Engineer: How does a helical binder grip a sheet where hydrophobic and aromatic side chains lie among charged ones? It has to cover the greasy patches without leaving buried polar groups unpaired. Our target is a DUF2283 domain-containing protein from Actinomycetota, and the design is a 93-residue minibinder.

Target: MTLTLGGITFDRVVYDADGDVLYLHVGDPSTAVEFEGVPEGHHVRYAVDGSLVGITLLSPKWLLEHDGEIVLTLPERTIRATDLRPVLAAV

Starting design: DLSEEEKRVLRRLAEFVDSGDRSDEFIDLVMVFFIMLKNGDFSSLSEESRKIIQEFVDFVDEHEEEFLSKNLSPEIDRAVSRLIRKFSSIFLN

Structure prediction before any mutation:
């Protein structure tokens, strides 16, 4: 399963329903050299060249039900997701 | 006390430890917790609670490259698992 957010297509998509955590990766996870939080409480991974290679979304099901969207503020862009039901329902 | 979000993450980490699930997702969630604790303000907590928080932060910080690359040695896996169980016993009970 793939998922495209903010113009990035994630080729590894795992939803942990027990914890309500969504794990997204591009390519080989071992390429990450930096892990940091965004203001909204989610976390991102960067490779050495600065490319975004992973996202960890906390409480995505809860956020969509209560806010109608999930927002991540990054230095160069803001990512907004409004419909993750195919991914959240697949578990 | 920990925030509700911090407790939710800790509870899930404890479940990973108890089940023996050592997927990449476990390691990702350890890093989430590490960042939450590094950035939090725990000055209102007991000295014992702050010590356990600092012990976890220091441990993950010391071995950050292994956590980021998801190439965790068995010794580091066991050590972080012990810390998570200790954390759970103090903050979730």
């Amino acid at each position: 399963m793939t998922l495209t957010l903010g113009g990035i297509t994630f080729d590894r998509v795992v939803y942990d329903a027990d914890g309500d955590v969504l794990y997204l990766h591009v390519g080989d996870p071992s390429t990450a050299v930096e892990f940091e939080g965004v203001p909204e409480g989610h976390h991102v991974r960067y490779a050495v060249d600065g490319s975004l290679v992973g996202i960890t979304l906390l409480s995505p099901k809860w956020l969509l039900e209560h806010d109608g969207e999930i927002v991540l503020t990054l230095p160069e862009r803001t990512i907004r997701a409004t419909d993750l039901r195919p991914v959240l329902a697949a578990v | 006390d920990l925030s509700e979000e911090e407790k939710r993450v800790l509870r899930r980490l404890a479940e990973f430890v108890d089940s023996g699930d050592r997927s990449d997702e476990f390691i990702d969630l350890v890093m989430v917790f590490f960042i939450m604790l590094k950035n939090g303000d725990f000055s209102s907590l007991s000295e014992e609670s702050r010590k356990i928080i600092q012990e976890f932060v220091d441990f993950v910080d010391e071995h950050e490259e292994e956590f980021l690359s998801k190439n965790l040695s068995p010794e580091i896996d066991r050590a972080v698992s012990r810390l998570i169980r200790k954390f759970s016993s103090i903050f979730l009970n």

Analyst: The structures and outcomes here are all predictions, with no experimental affinity data behind them. The binder's second helix lies across the target's strands, its first helix reaches the loop around target Gly19, and the end of its third helix and the following loop sit near target Pro29 and Val33. Each variant is compared with the working design, the best so far.

Engineer: In the model, does Leu29Phe/Leu68Ile/Lys70Tyr tighten or loosen the complex?

Analyst: It loosens the modelled complex greatly. Binder Tyr70 replaces a lysine uncomfortably near target Arg45 and hydrogen-bonds to both that arginine and target His25. Binder Phe29 meets target Val21, and Ile68 keeps the leucine's partners. However, binder Asp28 loses its hydrogen bond to His25, which may outweigh those gains.

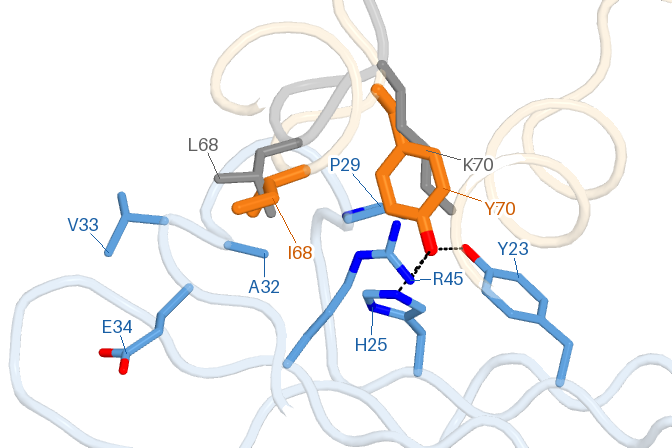
Leu68Ile and Lys70Tyr near target His25, Val33 and Arg45, with old side chains gray, new ones orange and target residues blue. Dashes in these pictures mark polar contacts in a single prediction; the description keeps to bonds found in a majority of the models.

Engineer: Imagine a version differing only by Phe16Asn/Glu25Asn/Val32Ile. How would its affinity compare?

Analyst: Its predicted affinity is much lower. Binder Asn16 loses the phenylalanine's light contact with the target, and Asn25 keeps target Tyr23 but no longer reaches Val14. Binder Ile32, in the second helix, meets the same residues as valine, so its extra carbon finds no new partner.

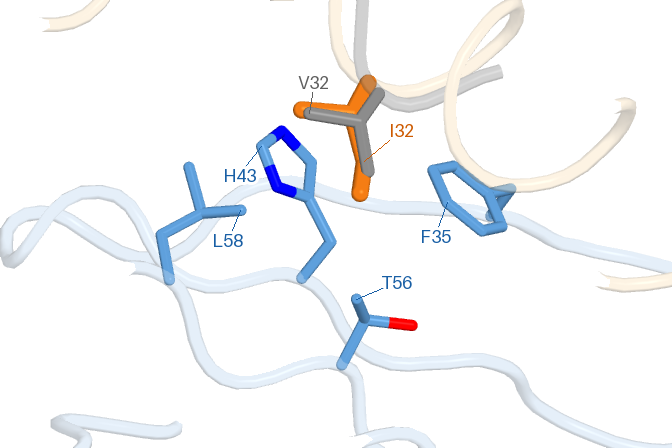
Val32Ile among target Phe35, His43, Thr56 and Leu58.

Engineer: Would ordering Arg8Asp/Arg12Tyr/Met31Glu give me a better binder?

Analyst: No, a far worse one is predicted, with no reliable placement on the target. Originally, binder Arg8 hydrogen-bonds to target Gly19 and Ser59, binder Arg12 pairs with target Asp16, and binder Met31 rests against target Phe35. Removing positive charge beside an acidic loop and putting a carboxylate against a ring could both hurt.

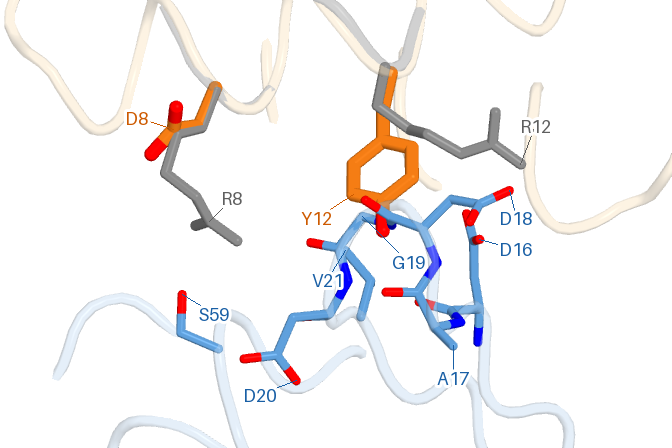
Arg12Tyr and Arg8Asp laid onto the earlier design's pose, near target Asp16, Gly19 and Ser59.

Engineer: Is the effect of Val32Phe/Leu68Glu/Lys70Gln on affinity positive, negative or null?

Analyst: Strongly negative, as computed. Binder Phe32 exchanges target Phe35 for His42, Glu68 lets go of target Val33 and Glu34, and Gln70 loses the hydrogen bond to target His25. The ring may be too bulky for its site, and glutamate is probably a poor substitute for leucine's nonpolar surface.

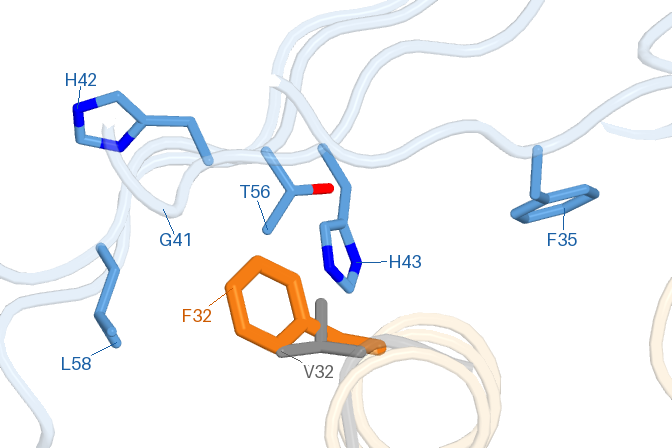
Val32Phe beside target Phe35, His42, His43 and Leu58.

Engineer: Does Glu5Met/Ile35Val/Lys70Phe leave binding unchanged?

Analyst: No, predicted binding goes up, and this becomes the working design. Binder Phe70 lies against target His25, Pro29 and Arg45, removing the lysine's like charge beside that arginine. Met5, in the first helix, settles against target Leu58, which glutamate only grazes, while binder Val35 retains target Phe35 and His43. Binder Asp28 also gains a hydrogen bond to target Thr56. Less repulsion and better packing plausibly help, though no edit is isolated.

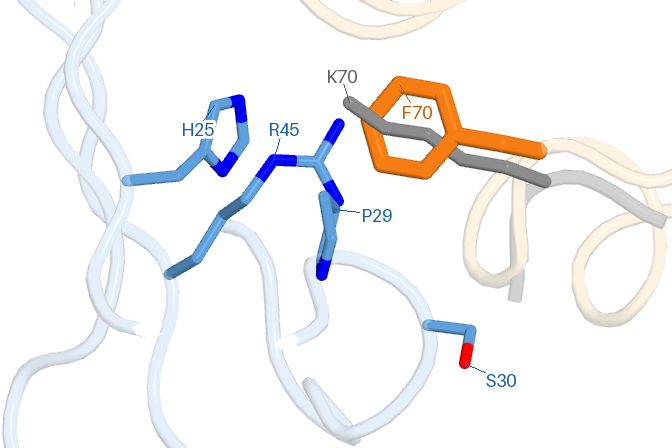
Lys70Phe beside target His25, Pro29, Ser30 and Arg45.

Engineer: Does Asp28His/Leu29Phe/Leu68Ile tighten or loosen the modelled complex?

Analyst: It loosens it severely in the prediction, leaving no trustworthy pose to inspect. In the working design, binder Asp28 hydrogen-bonds to target His25 and Thr56 and forms a salt bridge with target Arg45. Histidine lacks the negative charge and probably cannot sustain that network, although the other edits may contribute.

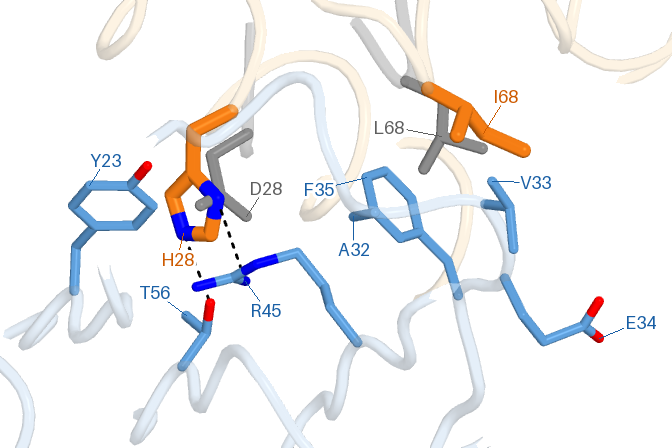
Leu68Ile and Asp28His with target Tyr23, Val33, Arg45 and Thr56.

Engineer: Suppose the only difference is Val57Ile/Glu64Tyr/Phe91Leu. How does affinity compare?

Analyst: Predicted affinity is higher, so these edits join the working design. Binder Tyr64, in the third helix, brushes target Glu34 and Phe35, where glutamate has no lasting contact. Binder positions 57 and 91, in the third and fourth helices, make no steady target contact before or after. The contacts do not explain the gain well; an effect on the binder's own fold is possible.

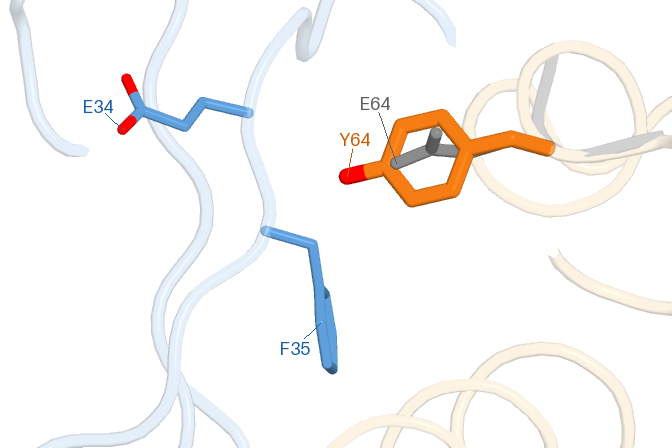
Glu64Tyr near target Glu34 and Phe35.

Engineer: Would Asp28Asn/Met36Tyr/Phe70Pro be a better binder to order?

Analyst: No, it is predicted to be worse. Binder Asn28 keeps the hydrogen bond to target Thr56 but loses His25 and the Arg45 salt bridge. Binder Pro70 trades the phenylalanine's partners for target Ser30. Tyr36, in the second helix, adds a hydrogen bond to the backbone of target Gly41, apparently too little compensation.

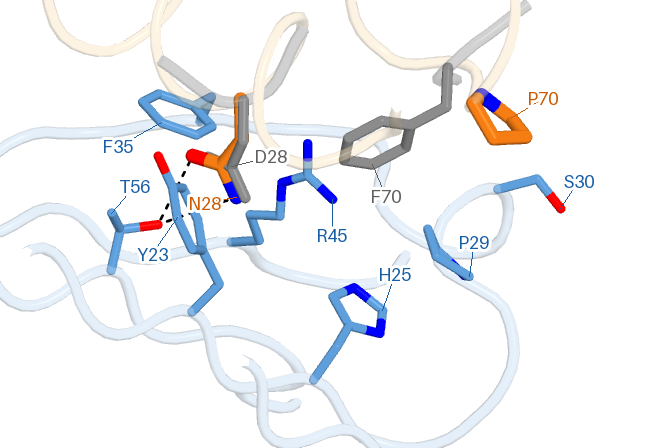
Asp28Asn and Phe70Pro near target His25, Ser30, Arg45 and Thr56.

Engineer: Is Arg12Glu/Asp28Asn/Tyr64Phe positive, negative or null for affinity?

Analyst: Very negative in the model. Binder Glu12 turns a salt bridge with target Asp16 into a meeting of like charges. Binder Asn28 hydrogen-bonds to target Arg45 but cannot balance its charge, and Phe64 has no stable contact. Poorer charge matching is the likely cost.

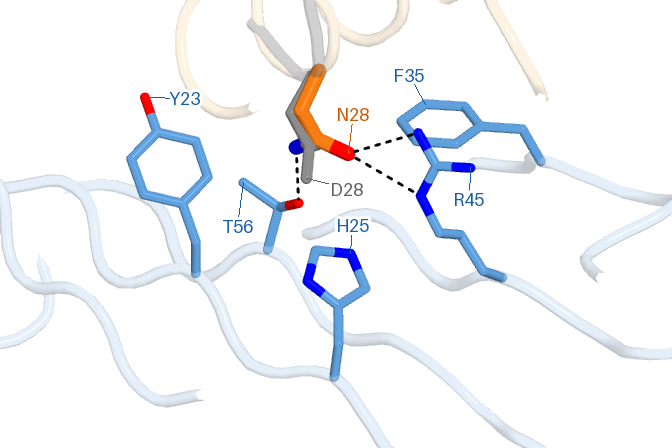
Asp28Asn among target Tyr23, His25, Arg45 and Thr56.

Engineer: Is binding unchanged by Val32Phe/Tyr64Asn/Phe70Leu?

Analyst: No, computed binding drops sharply. Binder Leu70 keeps target Pro29 but loses His25 and Arg45, suggesting that a flat ring covers that patch better. Binder Asn64 makes no lasting contact. Phe32 again reaches target His42, but an added contact need not mean a better fit.

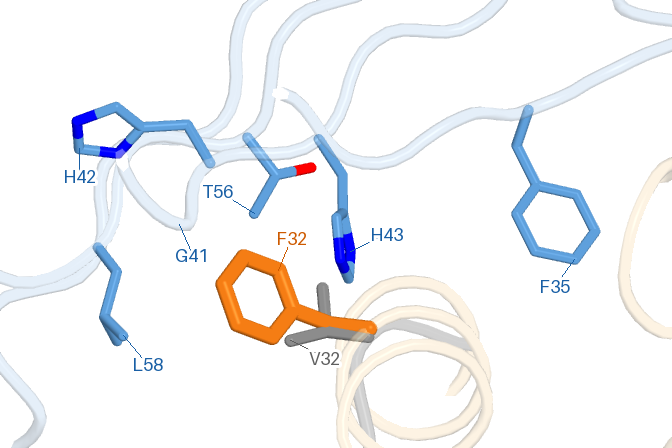
Val32Phe near target His42, His43, Thr56 and Leu58.

Engineer: Does Val35Ile/Tyr64Glu/Phe70Lys make the complex tighter or looser?

Analyst: Looser, in the model. These edits all restore starting residues. Binder Lys70 regains its hydrogen bond to target His25, but also its likely repulsion with Arg45. Binder Ile35 loses target Phe35, Glu64 drops the tyrosine's light contact, and Asp28 no longer bonds to target Thr56.

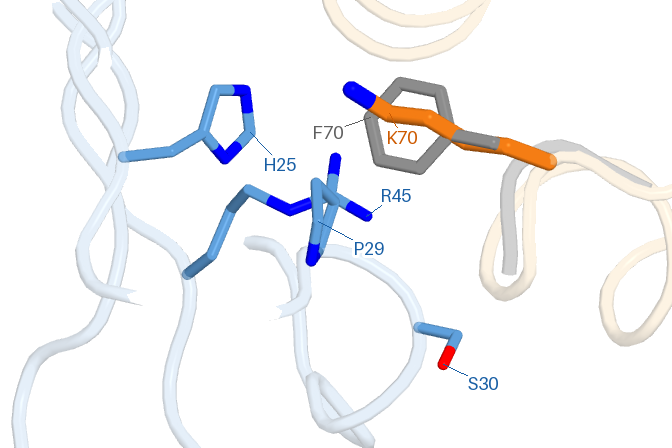
Phe70Lys beside target His25, Pro29 and Arg45.

Engineer: Picture the working design with just Asp28Arg/Val35Met/Leu68Ile. Where does its affinity stand?

Analyst: Far lower, by prediction. Binder Arg28 finds hydrogen bonds to the backbones of target Leu24 and Ile55, but brings positive charge beside target Arg45, probably a heavy penalty. Binder Met35 keeps valine's partners, while Ile68 loses target Ala32 and the backbone hydrogen bond to Arg45.

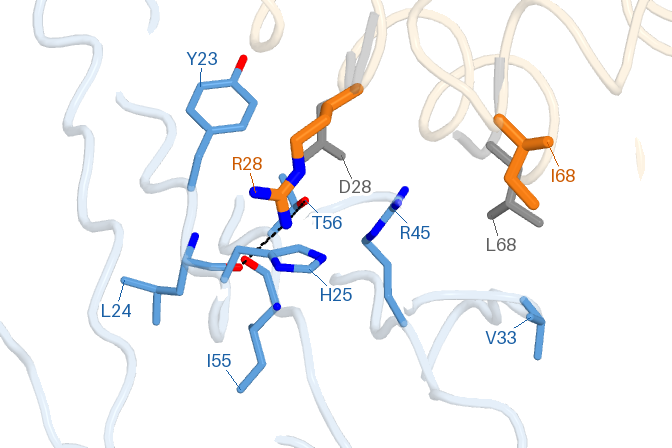
Asp28Arg and Leu68Ile with target Leu24, Val33, Arg45 and Ile55.

Engineer: If I order Asp28Glu/Tyr64Lys/Leu68Tyr, do I get a better binder?

Analyst: No, a worse one is expected. Binder Glu28 retains the charge and the hydrogen bonds to target His25 and Thr56, yet loses the Arg45 salt bridge, suggesting that length matters too. Binder Tyr68 holds only target Val33, and Lys64 finds no steady partner.

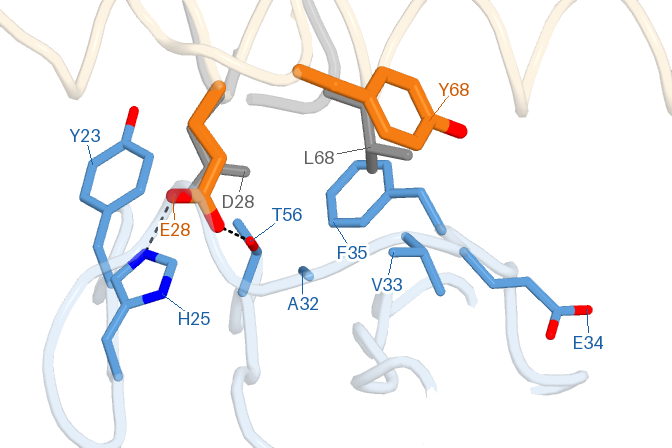
Asp28Glu and Leu68Tyr near target His25, Val33 and Thr56.

Engineer: What is the effect of Arg12Tyr/Met36Lys/Phe70Tyr: positive, negative or null?

Analyst: Strongly negative for predicted affinity. Binder Tyr12 replaces the salt bridge to target Asp16 with a hydrogen bond, and Lys36 bonds to the backbone of target Gly41. Binder Tyr70 bonds to target His25 and Arg45, while Asp28 loses target Thr56. Both Tyr70 variants so far cost Asp28 a hydrogen bond, so the hydroxyl may disturb that network.

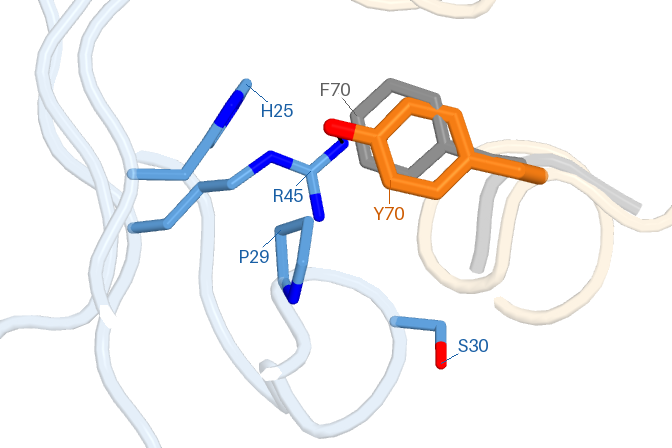
Phe70Tyr beside target His25, Pro29, Ser30 and Arg45.

Engineer: Does Met5Lys/Arg8Lys/Glu25Gln leave binding as it is?

Analyst: Yes, predicted binding is about the same, and the working design stays. Binder Lys5 gives up target Leu58, while Lys8 keeps the bond to target Ser59 and forms a salt bridge with Asp20. Binder Gln25 still lies against target Val14 and Tyr23. These positions may be tolerant, or gains and losses may cancel.

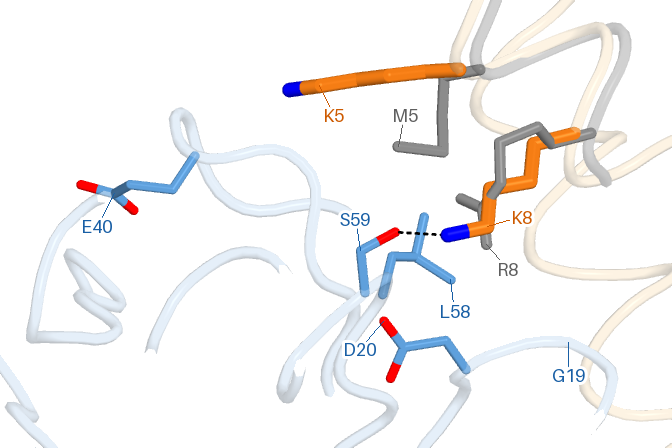
Arg8Lys and Met5Lys near target Asp20, Glu40, Leu58 and Ser59.

Engineer: In the model, does Glu25Val/Val32Tyr/Leu68Gln tighten or loosen the complex?

Analyst: It loosens the computed complex. Binder Tyr32 leaves target Thr56 and Leu58 and hydrogen-bonds to the backbones of Gly41 and His42. Binder Val25 loses target Tyr23 while gaining Asp16 and Val21, and Gln68 swaps leucine's packing for bonds to the target backbone. The new polar contacts seem not to repay the lost packing.

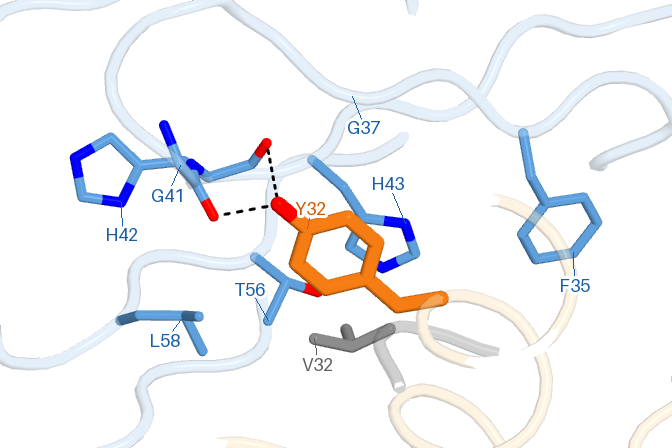
Val32Tyr among target Gly41, His42, Thr56 and Leu58.

Engineer: Imagine changing only Met5Glu/Phe16Val/Met31Pro. How would affinity compare?

Analyst: It is predicted to be much lower. Binder Glu5 and Pro31 still meet target Leu58 and Phe35, respectively, though Val16 loses a light contact and binder Arg12 slips off target Asp18 and Gly19. That hardly explains so large a drop. Proline lacks a backbone amide hydrogen and may distort the second helix.

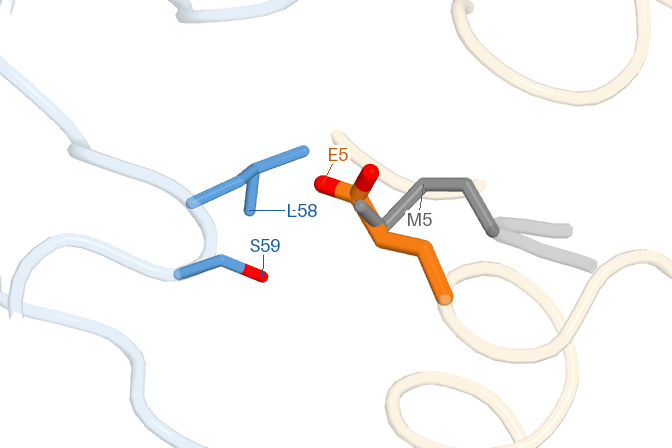
Met5Glu beside target Leu58 and Ser59.

Engineer: Would ordering Asp24Leu/Asp28Tyr/Tyr64Phe improve on what I have?

Analyst: No, the prediction is a far worse binder. Leu24, in the second helix, cannot keep the salt bridge to target Arg12. Binder Tyr28 spreads across the sheet and bonds to target His25, but loses the Thr56 bond and Arg45 salt bridge. Its bulk may also displace binder Leu68, which leaves its usual partners. Binder Phe64 makes no lasting contact.

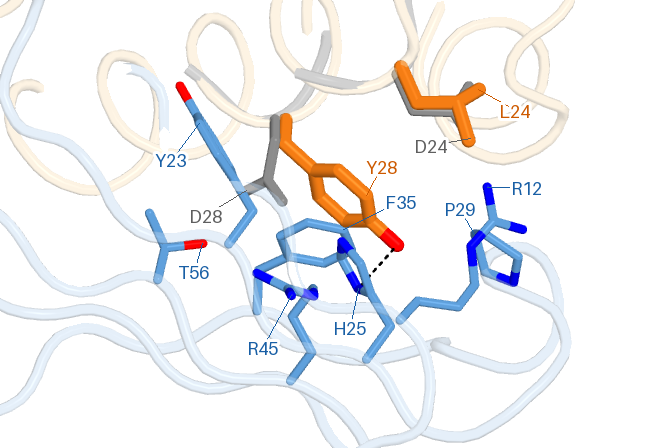
Asp28Tyr and Asp24Leu with target Arg12, His25, Arg45 and Thr56.

Engineer: Is the effect of Leu29Val/Val32Ala/Leu68Phe positive, negative or null?

Analyst: Heavily negative for computed affinity, and the pose is too uncertain to read new contacts. Binder Ala32 may be too small to span target His43, Thr56 and Leu58 as valine does. Shortening binder Leu29 near target Val21, or enlarging Leu68 beside target Ala32 and Val33, could also matter.

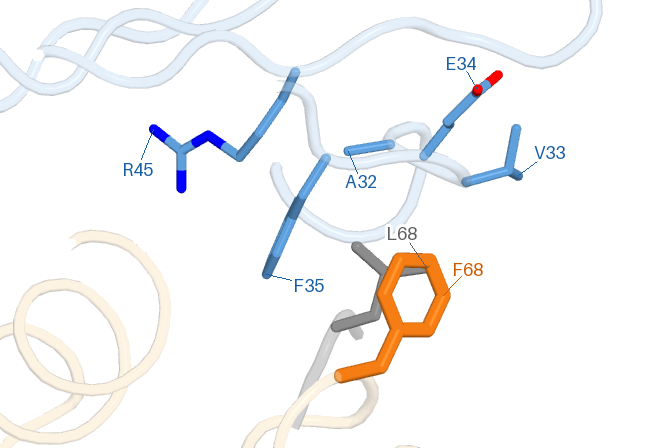
Leu68Phe with target Ala32, Val33, Phe35 and Arg45.

Engineer: Which design is best overall?

Analyst: The working design carrying Glu5Met/Ile35Val/Lys70Phe and Val57Ile/Glu64Tyr/Phe91Leu. It is predicted to bind better than the start, with a confidently modelled interface.

Final design: DLSEMEKRVLRRLAEFVDSGDRSDEFIDLVMVFFVMLKNGDFSSLSEESRKIIQEFIDFVDEHYEEFLSFNLSPEIDRAVSRLIRKFSSILLN

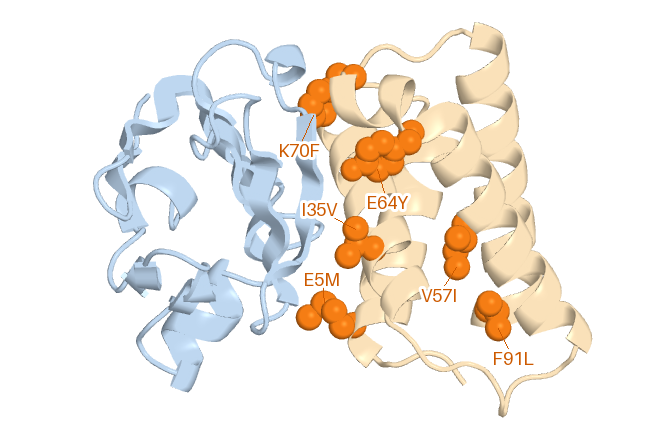
The final complex, with the target pale blue, the binder pale orange and side chains that differ from the start as orange spheres.

Engineer: What does this target want from a binder?

Analyst: Because the edits come in groups, preferences at single positions are inferences. At the centre, the predictions favor a short acid, binder Asp28, facing target His25, Arg45 and Thr56, with the plain aromatic ring of binder Phe70 alongside. They favor modest hydrophobic side chains around it: binder Val32 against target His43, Thr56 and Leu58, binder Met31 and Val35 against target Phe35, and binder Leu68 against target Ala32 and Val33. At the edges, they favor positive residues at binder positions 8 and 12 by the acidic loop, and binder Asp24 opposite target Arg12. Binder positions 5 and 25 appear to allow some variation.

The predictions weigh against like charges near target Asp16 or Arg45, proline within the second helix, resizing binder Val32, and new hydrogen bonds that come at the expense of packing or the network around binder Asp28.